Biochemist: What is the starting design, and how does it sit on its target, an antitoxin from Gammaproteobacteria?

The target sequence, possibly one domain of the protein: MGFWDNVGKLAKAGAQAGAKMASDTYGDMKEAQADAARKSDDQLARTIANRSGGTWAIGAARQELKSRGYSDDAIQSLVNRHR

The starting minibinder, 94 residues long: SRRARRILRIFQRALRLLFRDMARERGFDLSDEDIDEYVREHSARALDVIERALRDALVAGLIAYFRAFFRHFGPAGRRAFRLFMRDFREELRQ

Here is the predicted structure of the unmutated complex.
Amino acid sequence: MGFWDNVGKLAKAGAQAGAKMASDTYGDMKEAQADAARKSDDQLARTIANRSGGTWAIGAARQELKSRGYSDDAIQSLVNRHR
Amino acid sequence: SRRARRILRIFQRALRLLFRDMARERGFDLSDEDIDEYVREHSARALDVIERALRDALVAGLIAYFRAFFRHFGPAGRRAFRLFMRDFREELRQ
């Protein structure tokens, strides 16, 4: 067993760890978008106000309200009702 | 270590670029502050990887880690990886 066998195994482990971290991040983003699409306007506002579900959930909730026709000011008003 | 923290800062800069691109591309309404907070939270995981790789002299494993990570994000990932590797290669020369 040589130095080169060890380098190969460690490079593979590194690549697997990097891929897993990226896959987890990407999964969080996709889940946040899917969840936002299923929520009511009030549920979206609560998500933002309480910062529930983390960064991608907050960003997805704000974007979903915009796509439903709410202005930035209207979104802020909805969020403020839940604070 | 000091070198590990420099590598972490290089990674953080690339991550901010990546996540701004991803948020715009995929439709997340996030401020720069929100993105900075997320990057800080994810740095804790990356620091352990960097520290271990430097301690064990496993630079090939570290490069494989970063390449695999950025490759998942398509064009945004390729752009961020180019920025990261430019500065990372310079750090390794020291």

Structural biologist: Every structure and binding outcome here is computed, not measured. Three binder helices meet a largely helical surface. In the loop after helix 1, binder F28, D29 and L30 cover a patch around target W56 and G59, and binder F19 and Y38 also touch that tryptophan. On helix 2, binder D34 and E37 form salt bridges with target R51. Helix 3 runs along the target from A11 to Y26, a stretch rich in alanine and glycine.

Biochemist: How does a candidate with the binder mutation S31T rank against the start?

Structural biologist: Level in predicted binding, so the start stays. Neither serine nor threonine makes lasting contact with the target from this loop position, which probably makes the extra methyl group irrelevant.

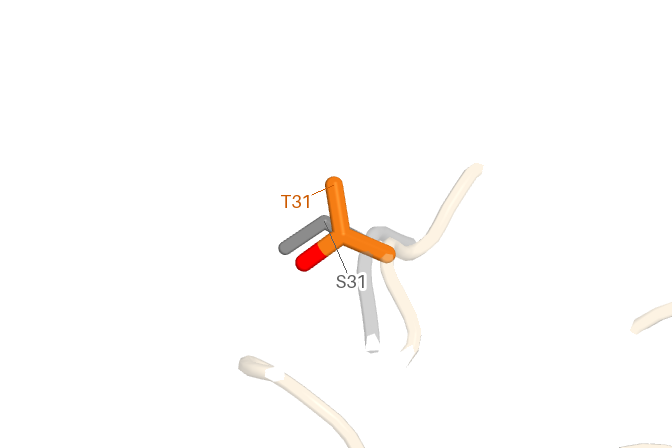
S31T, with the old side chain gray and the new one orange; target residues, blue in close-ups, are too distant to appear here. Here and below, any dashes link polar atoms that lie close in one sampled model; the description keeps to bonds found in a majority of the models.

Biochemist: Are G27A and F28L together tolerated without loss of affinity?

Structural biologist: No, predicted affinity falls, and both are dropped. In the binder's loop, A27 rests on target Q63, which glycine only grazed. Leucine at 28 keeps most of phenylalanine's partners but loses target M29. Its shorter reach may matter, though this pair cannot separate the mutations.

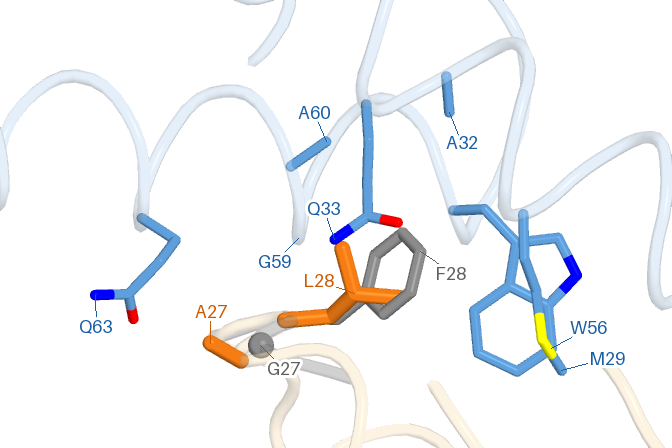
G27A and F28L, with target M29, Q33, W56 and Q63.

Biochemist: Say M22L and H42K go in. Gain, loss or no real change?

Structural biologist: A predicted gain, making this the best design so far. Leucine on helix 1 packs against target M29 as methionine did. Lysine on helix 2 lies against target M21, which histidine hardly reached. Its long aliphatic stem may suit that methionine, but neither mutation can be credited alone.

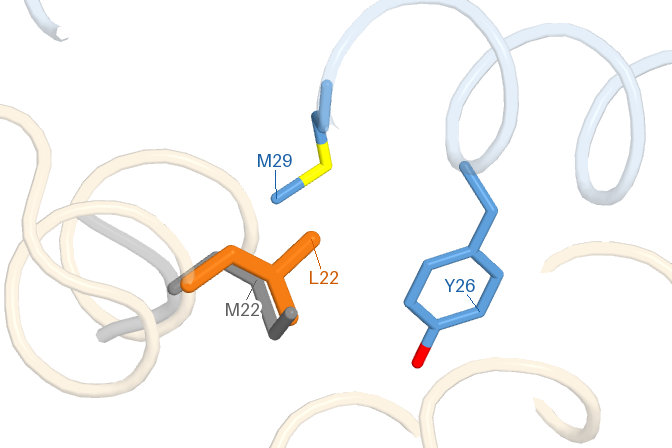
M22L, with target Y26 and M29.

Biochemist: True or false: adding Y38Q outperforms the best design so far.

Structural biologist: False, they tie in the predictions, and Y38 stays. Glutamine on helix 2 still touches target T55 and W56 but loses tyrosine's hydrogen bond to W56. Binder K42 gains one to target T25, which may compensate.

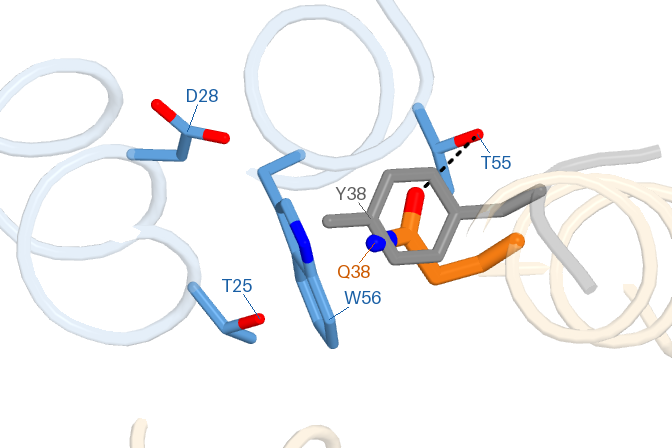
Y38Q, with target T25, T55 and W56.

Biochemist: Is F19P favourable or unfavourable for binding?

Structural biologist: Unfavourable as modelled, so it is dropped. Proline still touches target W56, but binder Y38 loses its hydrogen bond to that residue and binder L30 leaves target G59. Proline lacks a backbone amide hydrogen and may distort helix 1, unsettling the loop beyond.

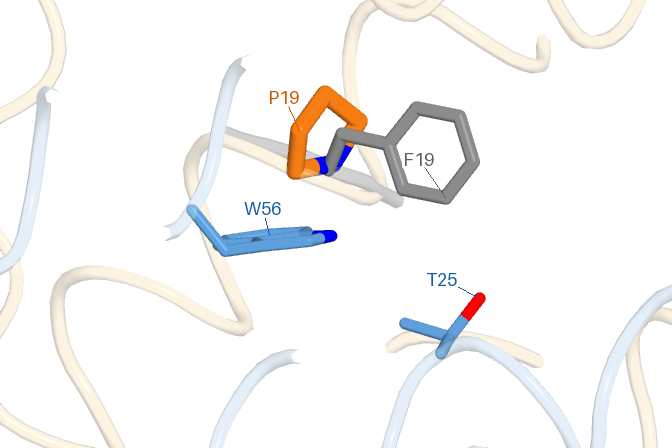
F19P, with target T25 and W56.

Biochemist: Where does a candidate with R26I and E37Y rank?

Structural biologist: Far below the best design so far in predicted binding. Isoleucine on helix 1 still meets target M29 but gives up arginine's hydrogen bonds with target Y26 and Q33. Tyrosine on helix 2 forfeits the salt bridge to target R51. Either polar loss could be responsible, and neither mutation is kept.

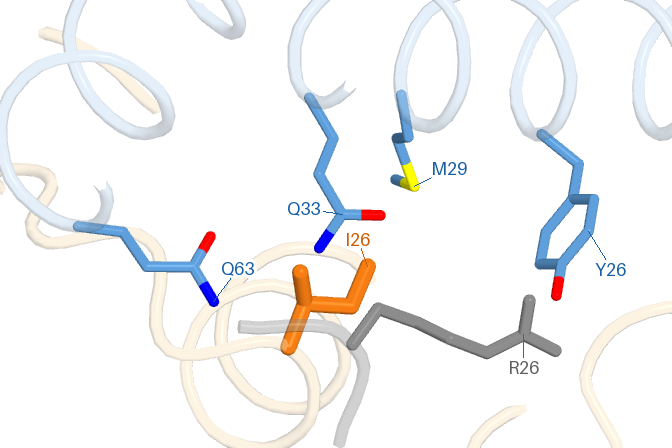
R26I, with target Y26, M29 and Q33.

Biochemist: Is H72A tolerated without losing affinity?

Structural biologist: Yes, and predicted affinity even improves, so it is carried forward. Histidine on helix 3 lay against target A19 and A22, whereas alanine makes a backbone hydrogen bond with target Y26. A smaller side chain may let the helices settle together more comfortably.

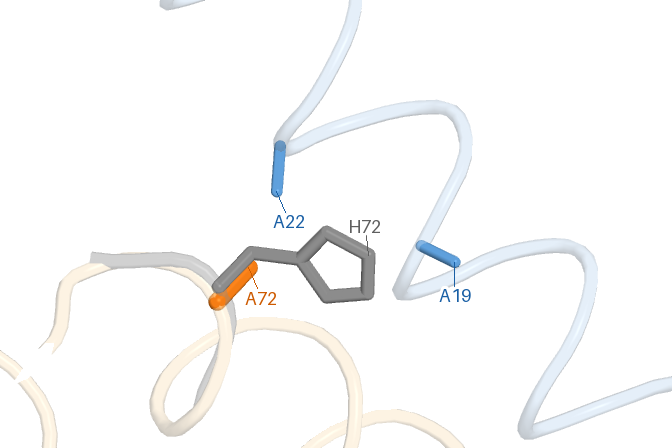
H72A, with target A19 and A22.

Biochemist: Suppose D34I is added. Gain, loss or no real change?

Structural biologist: No real change is predicted, and D34 stays. This helix 2 position trades salt bridges with target R51 and R62 for packing against target T55. The nonpolar contact may roughly repay the lost charge pairing.

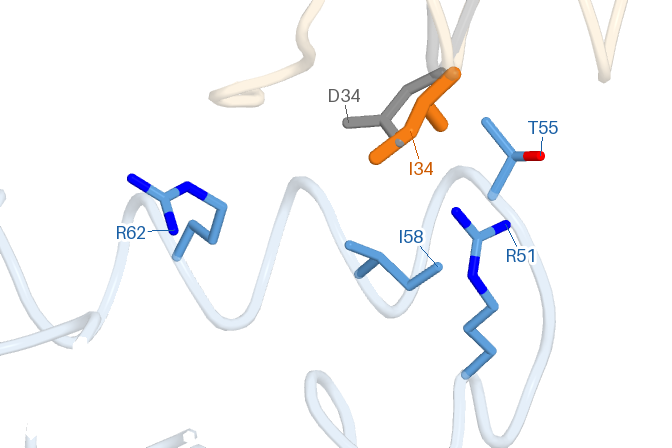
D34I, with target R51, T55 and R62.

Biochemist: True or false: F19Y beats the best design so far.

Structural biologist: False, a tie is expected, so F19 remains. Both rings lie against target W56 from helix 1, and the added hydroxyl finds no partner on the target.

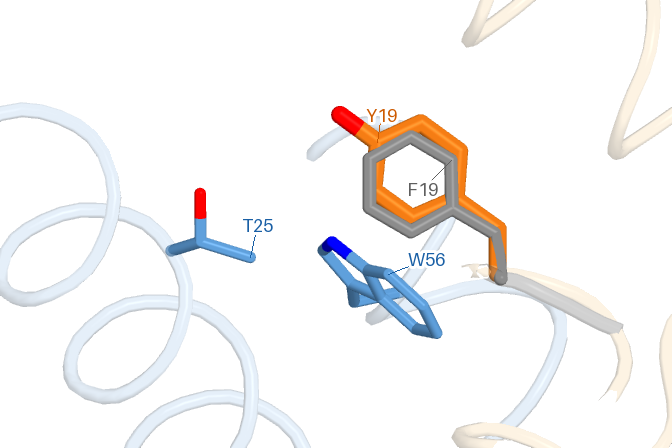
F19Y, with target T25 and W56.

Biochemist: Is L58Y favourable or unfavourable?

Structural biologist: Neither, it looks neutral in the predictions, and L58 stays. From the loop before helix 3, either residue contacts target L10. That contact seems to accept an aliphatic or an aromatic partner equally well.

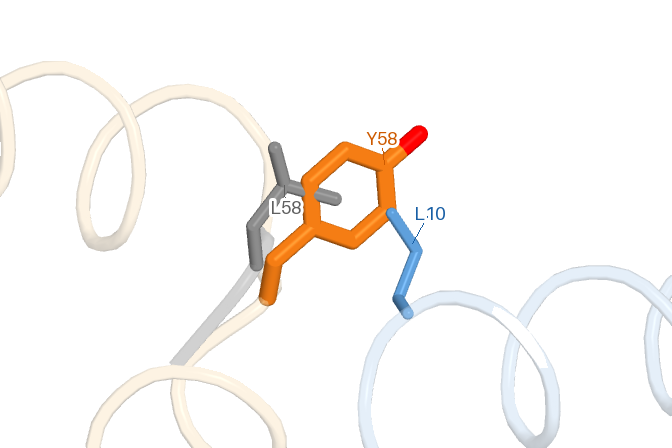
L58Y, with target L10.

Biochemist: How should A23P be ranked?

Structural biologist: Far below the best design so far in computed binding, so it is discarded. Proline presses on target W56, which alanine only brushed, and binder Y38 loses its hydrogen bond to that tryptophan. Strain in helix 1 probably outweighs any benefit of closer contact.

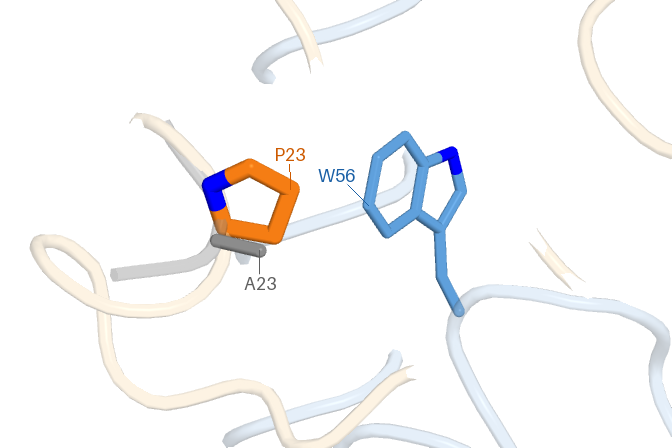
A23P, with target W56.

Biochemist: Can the binder take F19Q and A68E without losing affinity?

Structural biologist: No, predicted affinity drops sharply, and neither is kept. Glutamine on helix 1 still meets target W56, though binder Y38 loses its hydrogen bond there. Glutamate on helix 3 keeps alanine's partners, target A15 and G18. Both put polar groups against largely nonpolar surfaces, a plausible cost that cannot be apportioned between them.

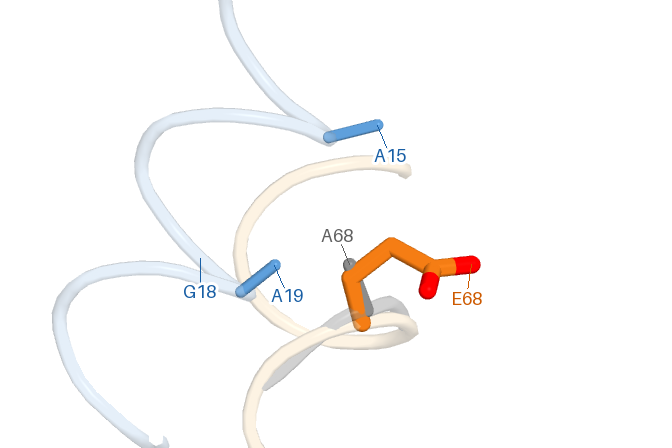
A68E, with target A15, G18 and A19.

Biochemist: Say F73I is introduced. Does binding rise, fall or hold?

Structural biologist: It is predicted to fall, so F73 stays. Isoleucine on helix 3 keeps target A22 and Y26, even adding a backbone hydrogen bond to the latter, but loses target T25. The broad ring probably covers this patch better, and beta-branched isoleucine may sit less easily in the helix.

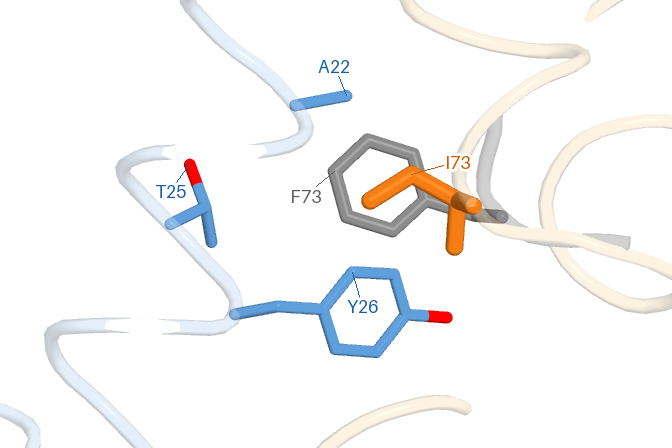
F73I, with target A22, T25 and Y26.

Biochemist: True or false: F28L on its own outperforms the best design so far.

Structural biologist: False, it underperforms by a wide predicted margin and is dropped. The loop residue again loses target M29, while binder R26 loses both its packing and its hydrogen bond with target Y26. New polar contacts to target D28 do not rescue it. With the mutation isolated, phenylalanine looks important for spanning target M29 and W56.

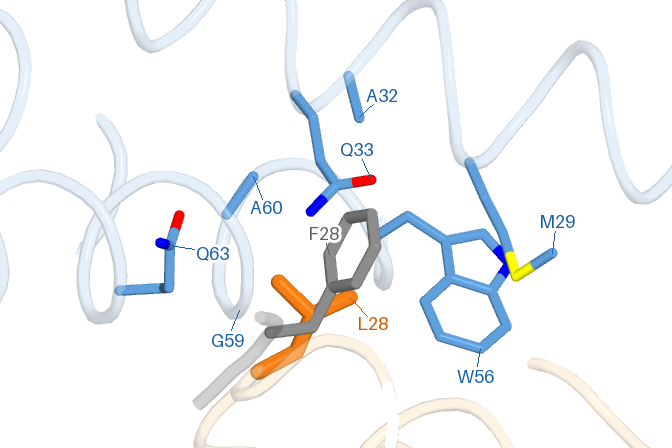
F28L, with target M29, Q33, W56 and A60.

Biochemist: Is D29Y favourable or unfavourable for binding?

Structural biologist: Unfavourable in the predictions, so D29 remains. Tyrosine preserves the loop's backbone hydrogen bond with target G59 and its packing against target R62, Q63 and K66. However, the salt bridge to K66 and the backbone hydrogen bond to R62 disappear. A negative charge seems to suit these basic neighbours, despite target D72 nearby.

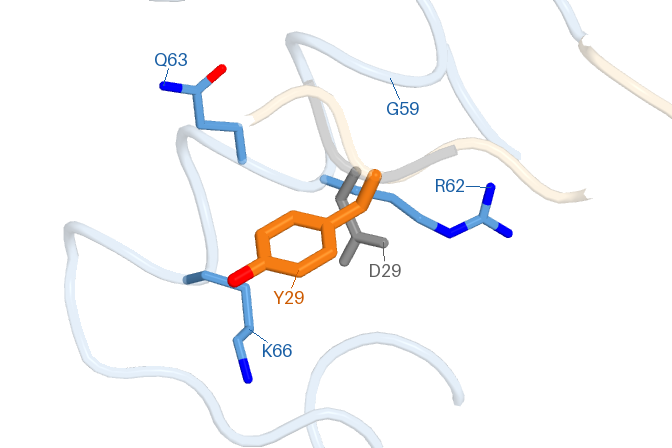
D29Y, with target G59, R62, Q63 and K66.

Biochemist: Where do A23G and D29N together rank?

Structural biologist: Far below the best design so far in modelled binding, and both are dropped. Glycine, like alanine, only skims target W56. Asparagine loses the hold on target G59 and scarcely reaches target R62 and K66. Glycine may loosen helix 1, and the missing charge may release the loop, but their shares are unknown.

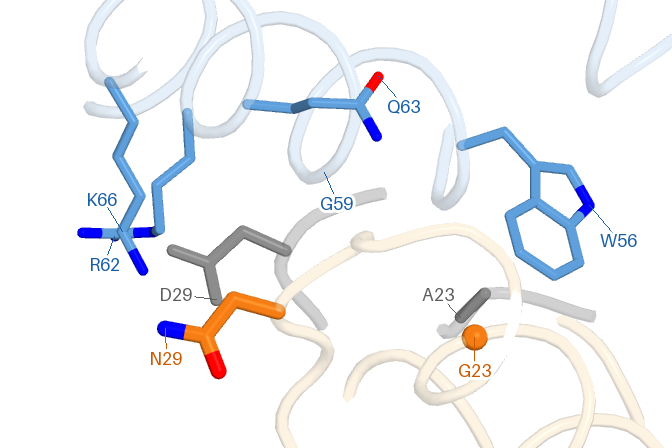
A23G and D29N, with target W56, G59, R62 and K66.

Biochemist: Is A68L tolerated without loss of affinity?

Structural biologist: Yes, and predicted affinity improves greatly, making this the best design so far. Alanine on helix 3 touched target A15 and G18, while leucine covers target A11 and A15. The binder shifts, its L58 reaching target F3 and its Y38 hydrogen bonding to target T25, although its R26 loses the hydrogen bond to target Y26. The small target residues probably leave room for a larger nonpolar side chain, and the shift may contribute too.

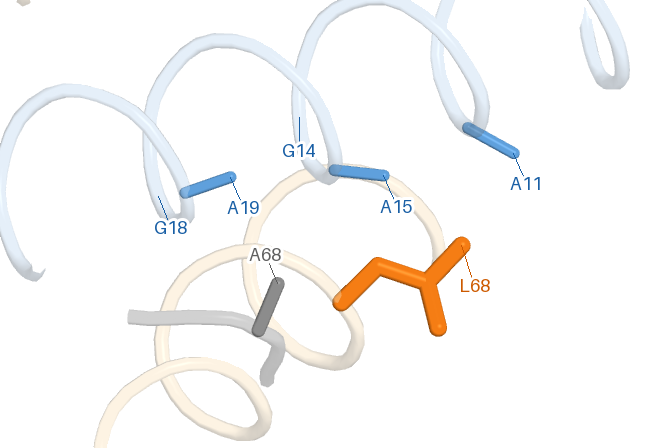
A68L, with target A11, G14, A15 and G18.

Biochemist: Suppose L22A follows. Gain, loss or no real change?

Structural biologist: A predicted loss, so L22 stays. Leucine on helix 1 now rests against target Y26, which alanine hardly reaches, and with alanine binder F19 also leaves target W56. A methyl group is probably too short to fill this space.

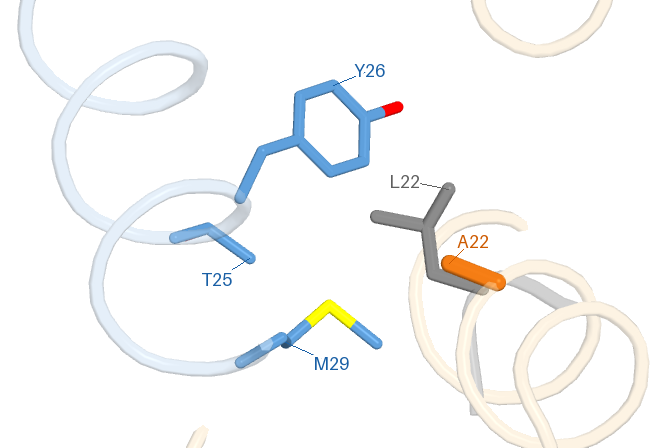
L22A, with target T25, Y26 and M29.

Biochemist: True or false: A53L with A72D beats the best design so far.

Structural biologist: False, they are predicted to tie, and neither mutation is kept. Position 53 on helix 2 only grazes target L10 with either residue. At 72 on helix 3, aspartate touches target A19 where alanine touched target G18. Both sites seem permissive, unless opposing effects cancel.

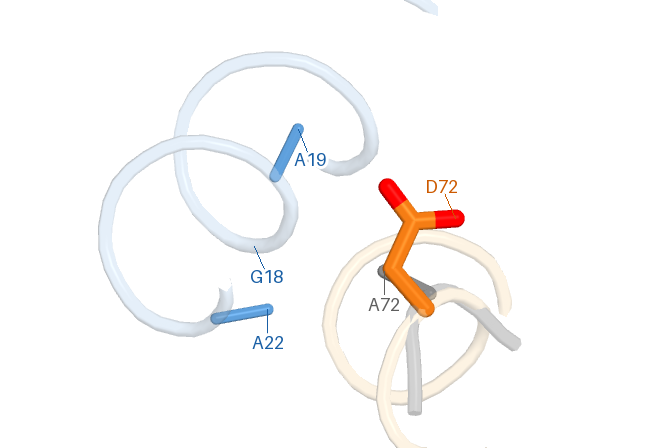
A72D, with target G18, A19 and A22.

Biochemist: Which design is best overall?

Structural biologist: The candidate carrying M22L, H42K, A68L and H72A. It is predicted to bind far better than the start, with a confidently modelled interface.

Its sequence: SRRARRILRIFQRALRLLFRDLARERGFDLSDEDIDEYVREKSARALDVIERALRDALVAGLIAYFRLFFRAFGPAGRRAFRLFMRDFREELRQ

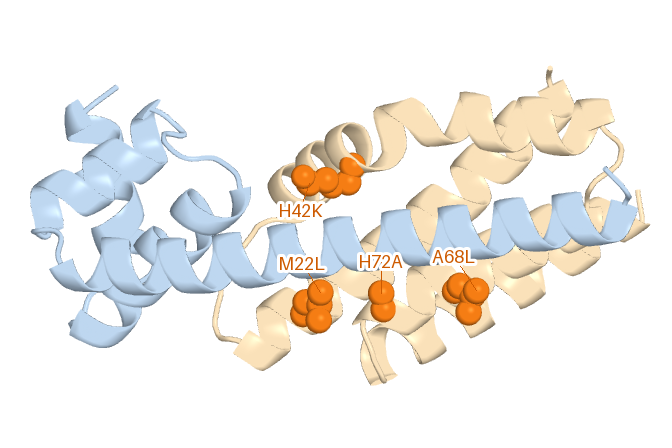
The final complex, with the target pale blue, the binder pale orange and the side chains at M22L, H42K, A68L and H72A as orange spheres.

Biochemist: So what does this target want from a binder?

Structural biologist: The predictions favour nonpolar coverage with charge pairing alongside. In the binder's first loop, they favour phenylalanine at 28, spanning target M29 and W56, and aspartate at 29, facing target R62 and K66. Either phenylalanine or tyrosine serves at binder 19 against target W56, and binder 22 prefers leucine to alanine beside target Y26.

On helix 3, they favour leucine at 68 against target A11 and A15, the clearest single gain, along with alanine over histidine at 72 and phenylalanine at 73. Binder R26, E37 and K42 are worth keeping, though the evidence comes only from paired mutations. Binder positions 31, 34, 38 and 58 each accept the one substitution tried.

The predictions argue against proline at binder 19 or 23, smaller side chains at 22, 28 or 73, and losing the charge at 29. They also disfavour combining glutamine at 19 with glutamate at 68, where the target offers mostly nonpolar surface.